Changes to an antibody Fv against a TNFR-Cys domain-containing protein

The target is a TNFR-Cys domain-containing protein from Callorhinchus milii.

Target sequence, whose residues carry no prefix: MGLNPGFLLFFTWPLVDVMTVDDCQEHEYWAEGGNCVACKECGAGLELSQDCGFGTGGDGQCVRCGHNRYKETWGFGKCKRCLSCSLFNRLQKSNCTALSNSVCGDCLVG

Starting Fv, numbered sequentially along the heavy (H:) and light (L:) chains: VH: QVQLQESGPGLVKPSQTLSLTCTVSAYSITGRPLWNWIRQHPGKGLEWIGYIFYDGRSNYNPSLKSRVTISRDTSKNQFSLKLSSVTAADTAVYYCARDDFELGIDSWGQGTTLTVSS VL: DIQMTQSPSSLSASVGDRVTITCRASQNIDDFLAWYQQKPGKVPKPLIYSASKLHSGVPSRFSGSGSGTDFTLTISSLQPEDVATYFCHQYRSYPSTFGAGTKLELK

All structures and binding outcomes here are computed predictions, not measurements.

Mutant 1. I'd call H:D99E with L:Y94V a predicted winner over the starting design. The longer H:E99 keeps the salt bridge to R64. L:V94 gives up the tyrosine's hydrogen bond to R64, but keeps the backbone hydrogen bond with C62 and now packs against that residue. H:F53 loses contact with A44. A better-placed carboxylate or a snugger fit at C62 could explain the gain. Both changes enter the running best.

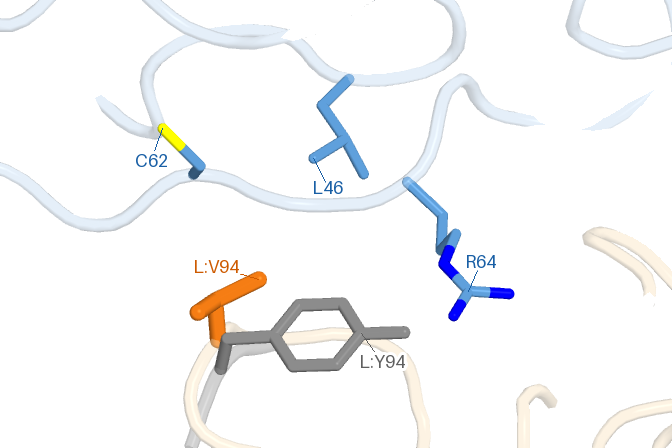
L:Y94V beside L46, C62 and R64, with the old side chain gray, the new one orange and target residues blue. Only one of the repeated predictions is pictured each time, with dashes for its possible hydrogen bonds; the text follows the consensus of the predictions, so the two can differ.

Mutant 2. The variant with H:R32M, H:Y54V, H:R57V and L:F32Y is predicted to bind the target far less tightly than the running best. Beforehand, H:Y54 rests on L99, H:R57 on W74, and L:F32 on R64 and H67, while H:R32 has no stable partner. The mutant cannot be placed reliably, so its contacts are unknown. Valine may be too short to cover W74, but the four changes cannot be separated.

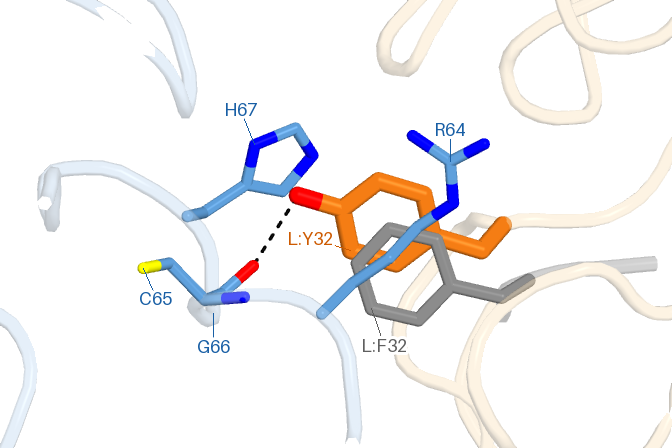
L:F32Y with target residues R64, C65, G66 and H67.

Mutant 3. Evaluating H:Y51P, H:R57G, H:S58D and H:F101R gives far weaker predicted binding than the running best. H:F101 normally lies against G45, L46, R64, A98 and L99, and H:R57 against W74; H:Y51 and H:S58 only graze the target. No dependable model of the new complex emerges. Plausibly, arginine is a poor match for a largely nonpolar patch beside the positive R64, and proline and glycine may also unsettle CDR-H2.

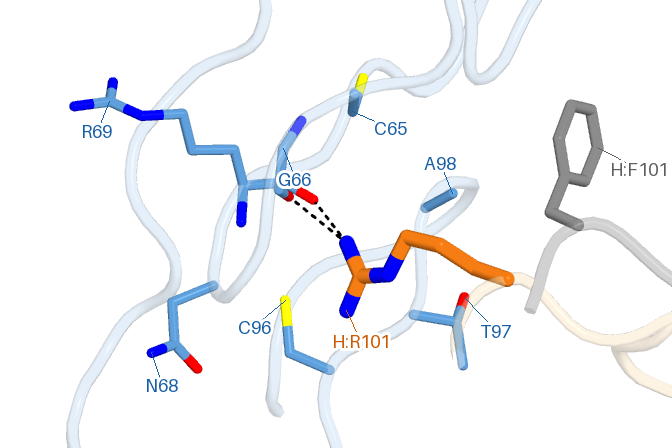
H:F101R with target residues including C65, G66, T97 and A98.

Mutant 4. Entry — L:R92Y, binder against the target: a predicted improvement on the running best. Both residues pack against V63 and share a backbone hydrogen bond with R64, so the contacts alone do not explain it. My inference is that an aromatic ring covers the nonpolar V63 better than a flexible, charged chain. L:Y92 is carried forward.

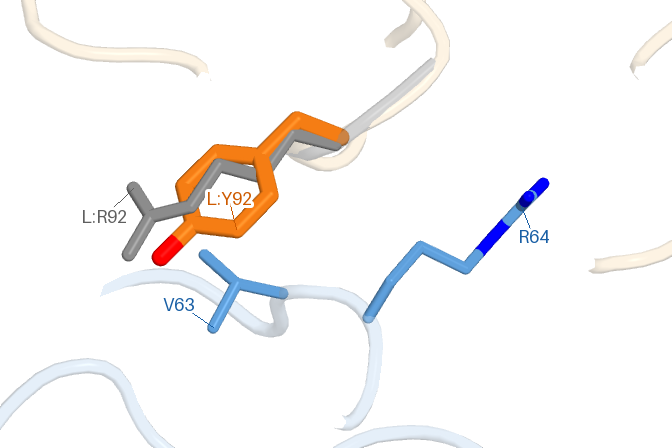
L:R92Y beside target V63 and R64.

Mutant 5. I'd call L:D31Q with L:Y92I a loser for predicted binding, by a wide margin. In the running best, L:D31 packs against and hydrogen-bonds to H67, while L:Y92 holds V63 and the R64 backbone. The mutant's placement is too uncertain to read. Losing the carboxylate near H67 could matter, as could putting a beta-branched residue where the two backbones meet.

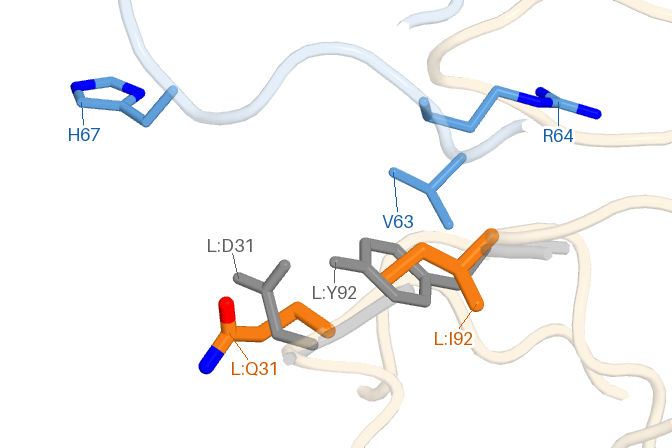
L:Y92I and L:D31Q with target V63, R64 and H67.

Mutant 6. The complex with the H:R32E, H:N59D, L:V94Y and L:S96T variant is modelled as about as tight as the running best. H:E32 loses the arginine's contact with L99, while H:D59 trades faint contacts with L46 and W74 for a salt bridge to K40. L:Y94 regains its hydrogen bond to R64 and packs against L46 instead of C62, keeping the backbone bond. Position L:96 stays uninvolved. Elsewhere, H:F53 reaches A44 and L:D1 hydrogen-bonds to Q61. The added contacts bring no net benefit, and none of the changes is kept.

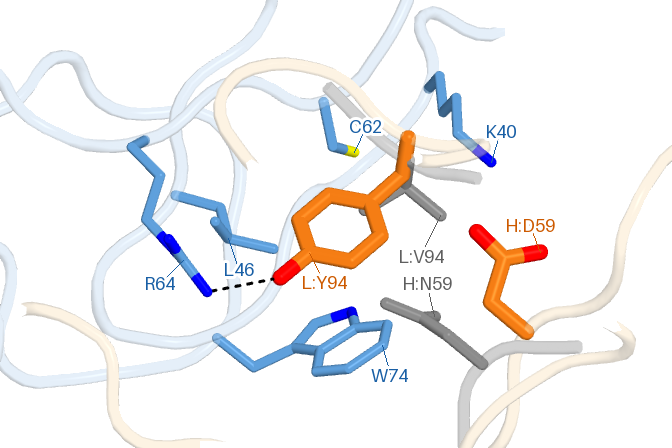
L:V94Y and H:N59D with target K40, L46, C62, R64 and W74.

Mutant 7. Evaluating L:F32Y alone gives a binder expected to hold about as strongly as the running best. The ring stays on R64, and tyrosine adds packing against G66 and a hydrogen bond to its backbone. That bond may only repay the cost of taking the hydroxyl out of water. L:F32 stays.

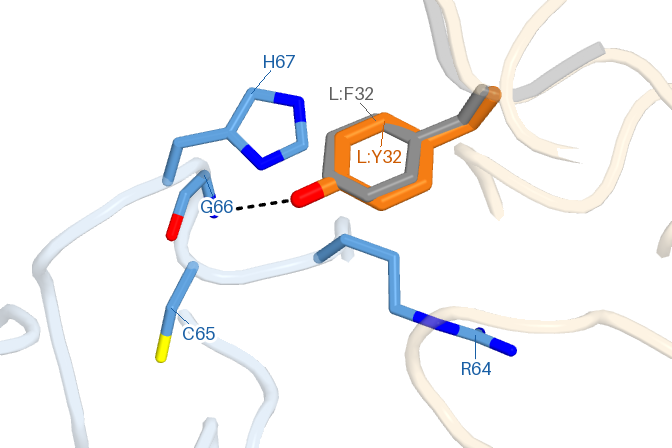
L:F32Y beside the target stretch from R64 to H67.

Mutant 8. Entry — H:R32N, H:Y54S, H:S58A and L:S93A: a computed improvement on the running best. H:N32 still meets L99, whereas H:S54 gives up the tyrosine's packing against A44 and L99. H:A58 now brushes W74, and L:A93 skims Q61, C62 and V63 as serine does. These contacts offer no clear explanation. Smaller side chains might let the loops settle better, but no single change can take the credit. All four are carried forward.

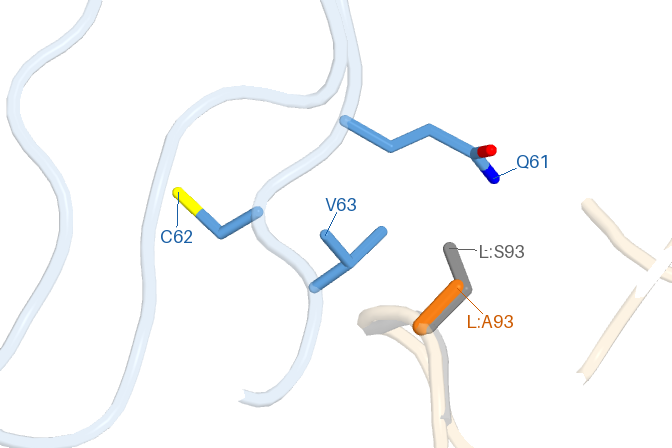
L:S93A beside target Q61, C62 and V63.

Mutant 9. I'd call H:F101L with L:A93V a predicted loser against the running best. Leucine keeps the backbone hydrogen bond to R64 and the packing with R64, A98 and L99, but no longer reaches A44 or G45. L:V93 presses more closely on Q61 and V63. The loss may reflect the missing breadth of the phenyl ring, crowding at L:93, or both.

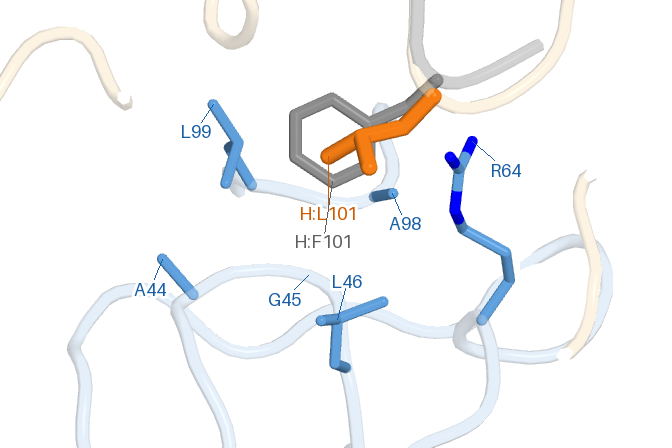
H:F101L among target A44, G45, L46, R64, A98 and L99.

Mutant 10. The complex between the target and the H:N59D variant is predicted to be about as tight as the running best. Asparagine and aspartate both make only glancing contact with L46 and W74, and the K40 salt bridge of mutant 6 does not reappear. The position seems peripheral, and H:N59 stays.

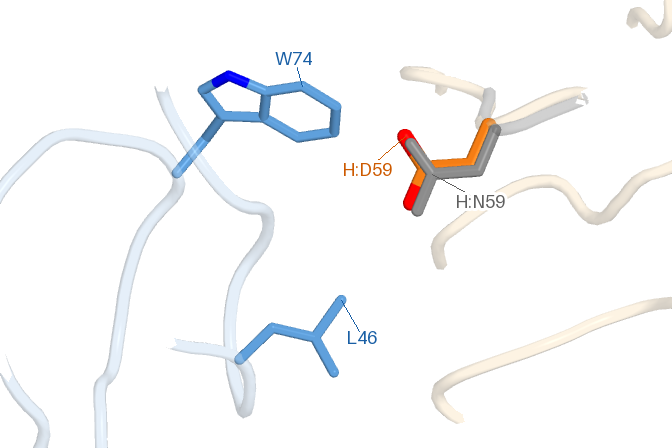
H:N59D with target L46 and W74.

Mutant 11. Evaluating H:N32D, H:D55K, H:A58K and H:F101Y gives much weaker computed binding than the running best. H:D32 remains on L99, but both lysines lose their predecessors' light touch on W74. H:Y101 retains most of the ring's contacts, replacing packing against A44 with a hydrogen bond to its backbone. H:F53 comes away from L46 and W74. That lost nonpolar packing is a plausible cause, though which change provokes it is unclear.

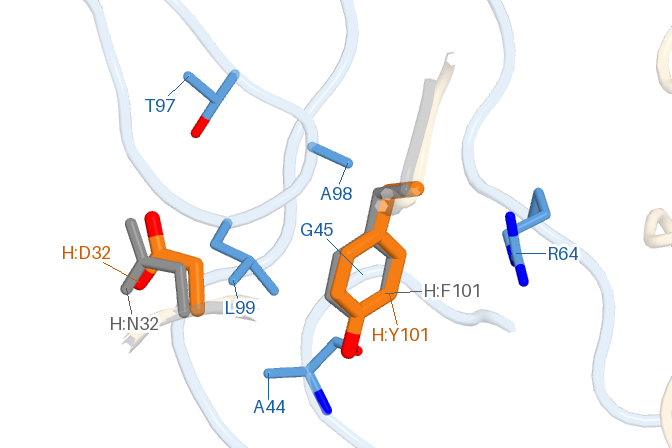
H:F101Y and H:N32D with target residues including A44, G45, R64 and L99.

Mutant 12. Entry — H:G31S, H:N59D, L:F32Y and L:S96T: essentially no predicted change from the running best. Positions H:31 and L:96 make no lasting contact before or after, and H:59 still just grazes L46 and W74. L:Y32 keeps R64 and exchanges H67 for G66, while H:F101 slips off A44. These look like tolerated, mostly peripheral changes, and none is adopted.

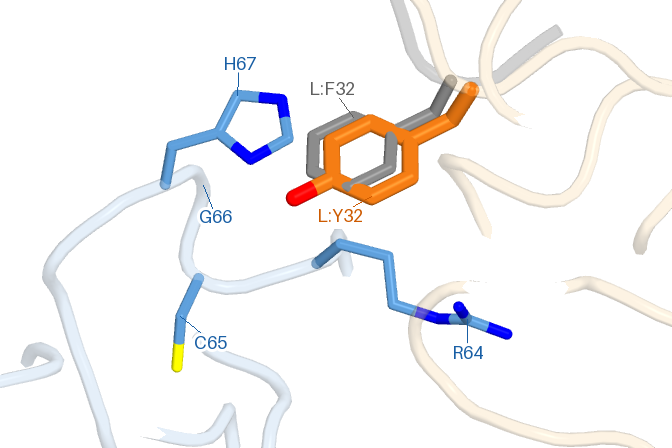
L:F32Y near target R64, C65, G66 and H67.

Mutant 13. I'd call H:F53I, H:D100N, L:Y92P and L:V94E together a heavy loser for predicted binding. In the running best, H:F53 covers G43, L46 and W74, H:D100 brushes R64, and L:Y92 and L:V94 pair with the target backbone at R64 and C62. The mutant yields no trustworthy arrangement. Proline restricts the backbone and could distort that pairing, while glutamate brings charge against C62. The lost ring at H:53 may contribute too.

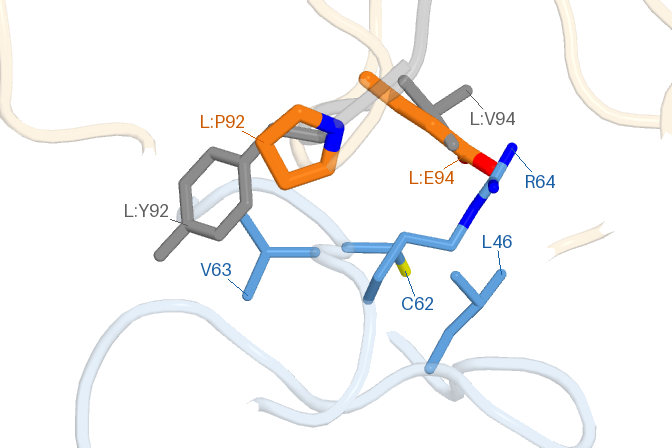
L:V94E and L:Y92P with target L46, C62, V63 and R64.

Mutant 14. The H:N32R variant is expected to bind the target about as tightly as the running best. Arginine keeps the contact with L99 and adds a hydrogen bond to S100, perhaps offset by the cost of ordering a long side chain. This reversal suggests that H:R32N alone does not account for the gain in mutant 8. H:N32 stays.

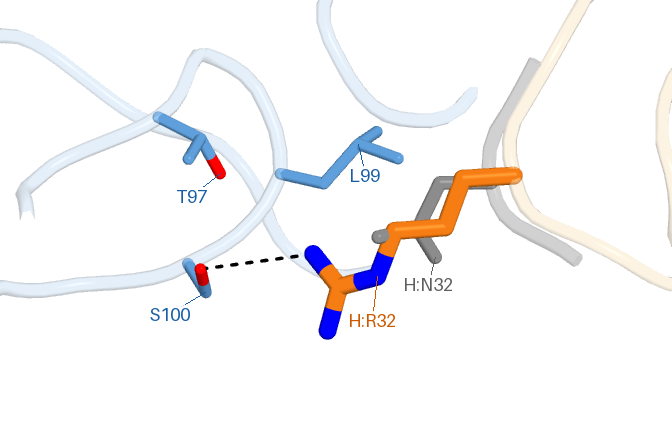
H:N32R beside target T97, L99 and S100.

Mutant 15. Evaluating L:Y92F gives predicted binding about as strong as the running best. Packing against V63 and the backbone bond with R64 both persist, and L:Q27 gains a hydrogen bond to Q61. The hydroxyl appears dispensable, which supports the ring as the useful feature in mutant 4. L:Y92 stays.

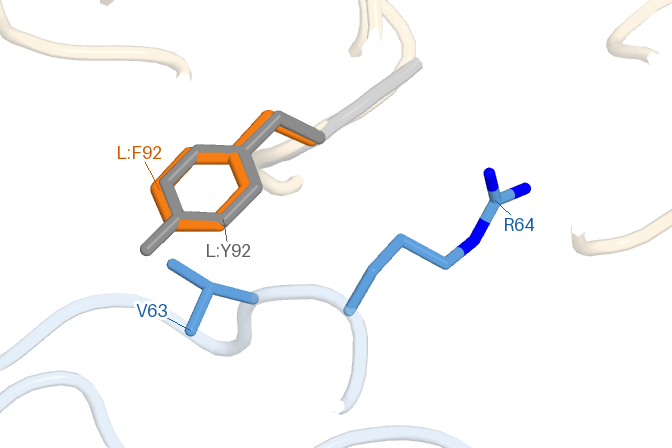
L:Y92F beside target V63 and R64.

Mutant 16. Entry — H:N32D, H:D55R, H:R57S and H:F101I: a large predicted regression from the running best. H:D32 holds L99, but positions H:55 and H:57 both lose touch with W74. Isoleucine at H:101, like leucine, keeps R64, A98 and L99 and misses A44 and G45. H:F53 leaves L46, while L:Q27 gains a hydrogen bond to Q61. I suspect the thinner packing across the heavy chain is responsible.

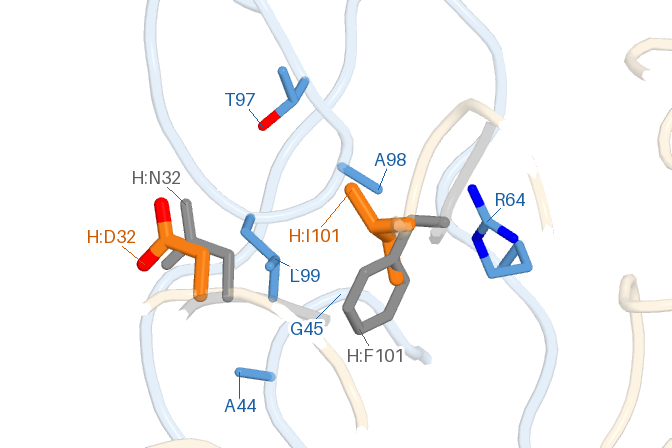
H:F101I and H:N32D with target residues including A44, G45, R64 and L99.

Mutant 17. I'd call H:R57A with H:F101E a loser by a long way in modelled binding. Alanine no longer reaches W74. H:E101 keeps A98, L99 and the backbone bond to R64 and adds a hydrogen bond to T97, but stops packing against A44, G45 and R64. H:N32 loses L99, H:F53 shifts from L46 and W74 to A44, and L:V94 picks up L46. Uncovering W74 and placing a carboxylate on a largely nonpolar surface are both likely costs.

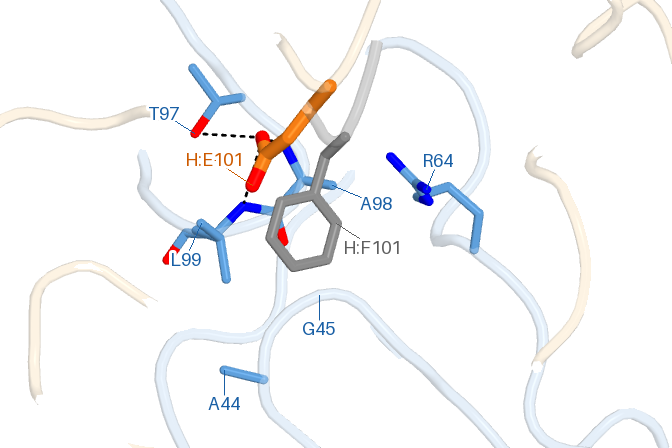
H:F101E among target A44, G45, R64, T97, A98 and L99.

Mutant 18. The complex with the H:R57M and L:A93R variant is predicted to be far less tight than the running best. Methionine still lies against W74. L:R93 goes well beyond alanine's light touch, hydrogen-bonding to S49 and Q61 and packing against Q61 and V63, and L:D1 also bonds to Q61. However, H:F53 loses W74 and H:F101 loses A44. The bulky arginine may shift the Fv, or methionine may lack a cation–π attraction to W74; this pair cannot distinguish the two.

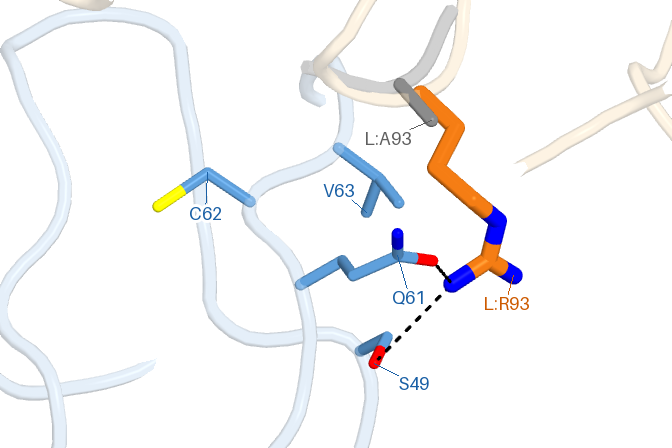
L:A93R with target S49, Q61, C62 and V63.

The overall best is mutant 8, which carries H:R32N, H:Y54S, H:S58A, H:D99E, L:R92Y, L:S93A and L:Y94V. It is predicted to bind far better than the start, and its interface is modelled with confidence.

Final Fv: VH: QVQLQESGPGLVKPSQTLSLTCTVSAYSITGNPLWNWIRQHPGKGLEWIGYIFSDGRANYNPSLKSRVTISRDTSKNQFSLKLSSVTAADTAVYYCAREDFELGIDSWGQGTTLTVSS VL: DIQMTQSPSSLSASVGDRVTITCRASQNIDDFLAWYQQKPGKVPKPLIYSASKLHSGVPSRFSGSGSGTDFTLTISSLQPEDVATYFCHQYYAVPSTFGAGTKLELK

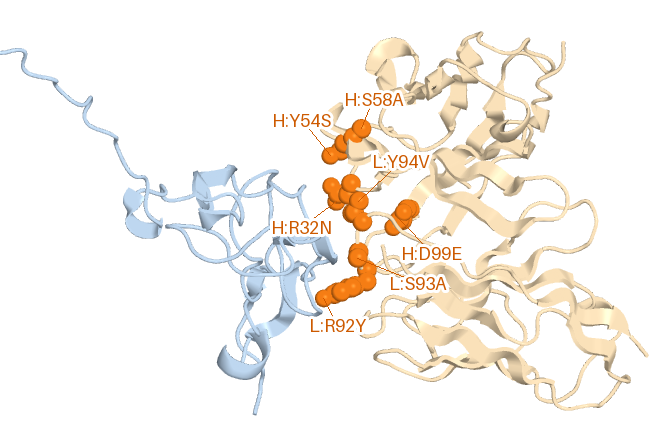
The whole final complex, with the target pale blue, the binder pale orange and side chains that differ from the start as orange spheres.

The predictions favor a binder that surrounds R64, with a salt bridge from H:E99, aromatic packing from H:F101, L:F32 and L:Y91, and backbone hydrogen bonds from H:F101, L:Y91 and L:Y92. Alongside, they favor tyrosine or phenylalanine at L:92 over V63, the only gain traced to a single change. Valine at L:94 maintains the backbone pairing with C62, as does tyrosine, and L:D31 holds H67.

On the heavy chain, they favor phenylalanine at H:101 spanning A44, G45, A98 and L99, with H:F53 over G43, L46 and W74, and H:R57 on W74. Every mutant replacing one of these three fares worse, although always in company with other changes. There is more freedom at H:32 and H:59, and L:32 accepts either phenylalanine or tyrosine; extra polar contacts at these sites bring no predicted gain. Small residues at H:54, H:58 and L:93 do well as a group. The likely things to avoid are charge or loss of the ring at H:101, bulk at L:93, proline or beta-branching at L:92, and new hydrogen bonds that come at the expense of packing on A44, L46 and W74.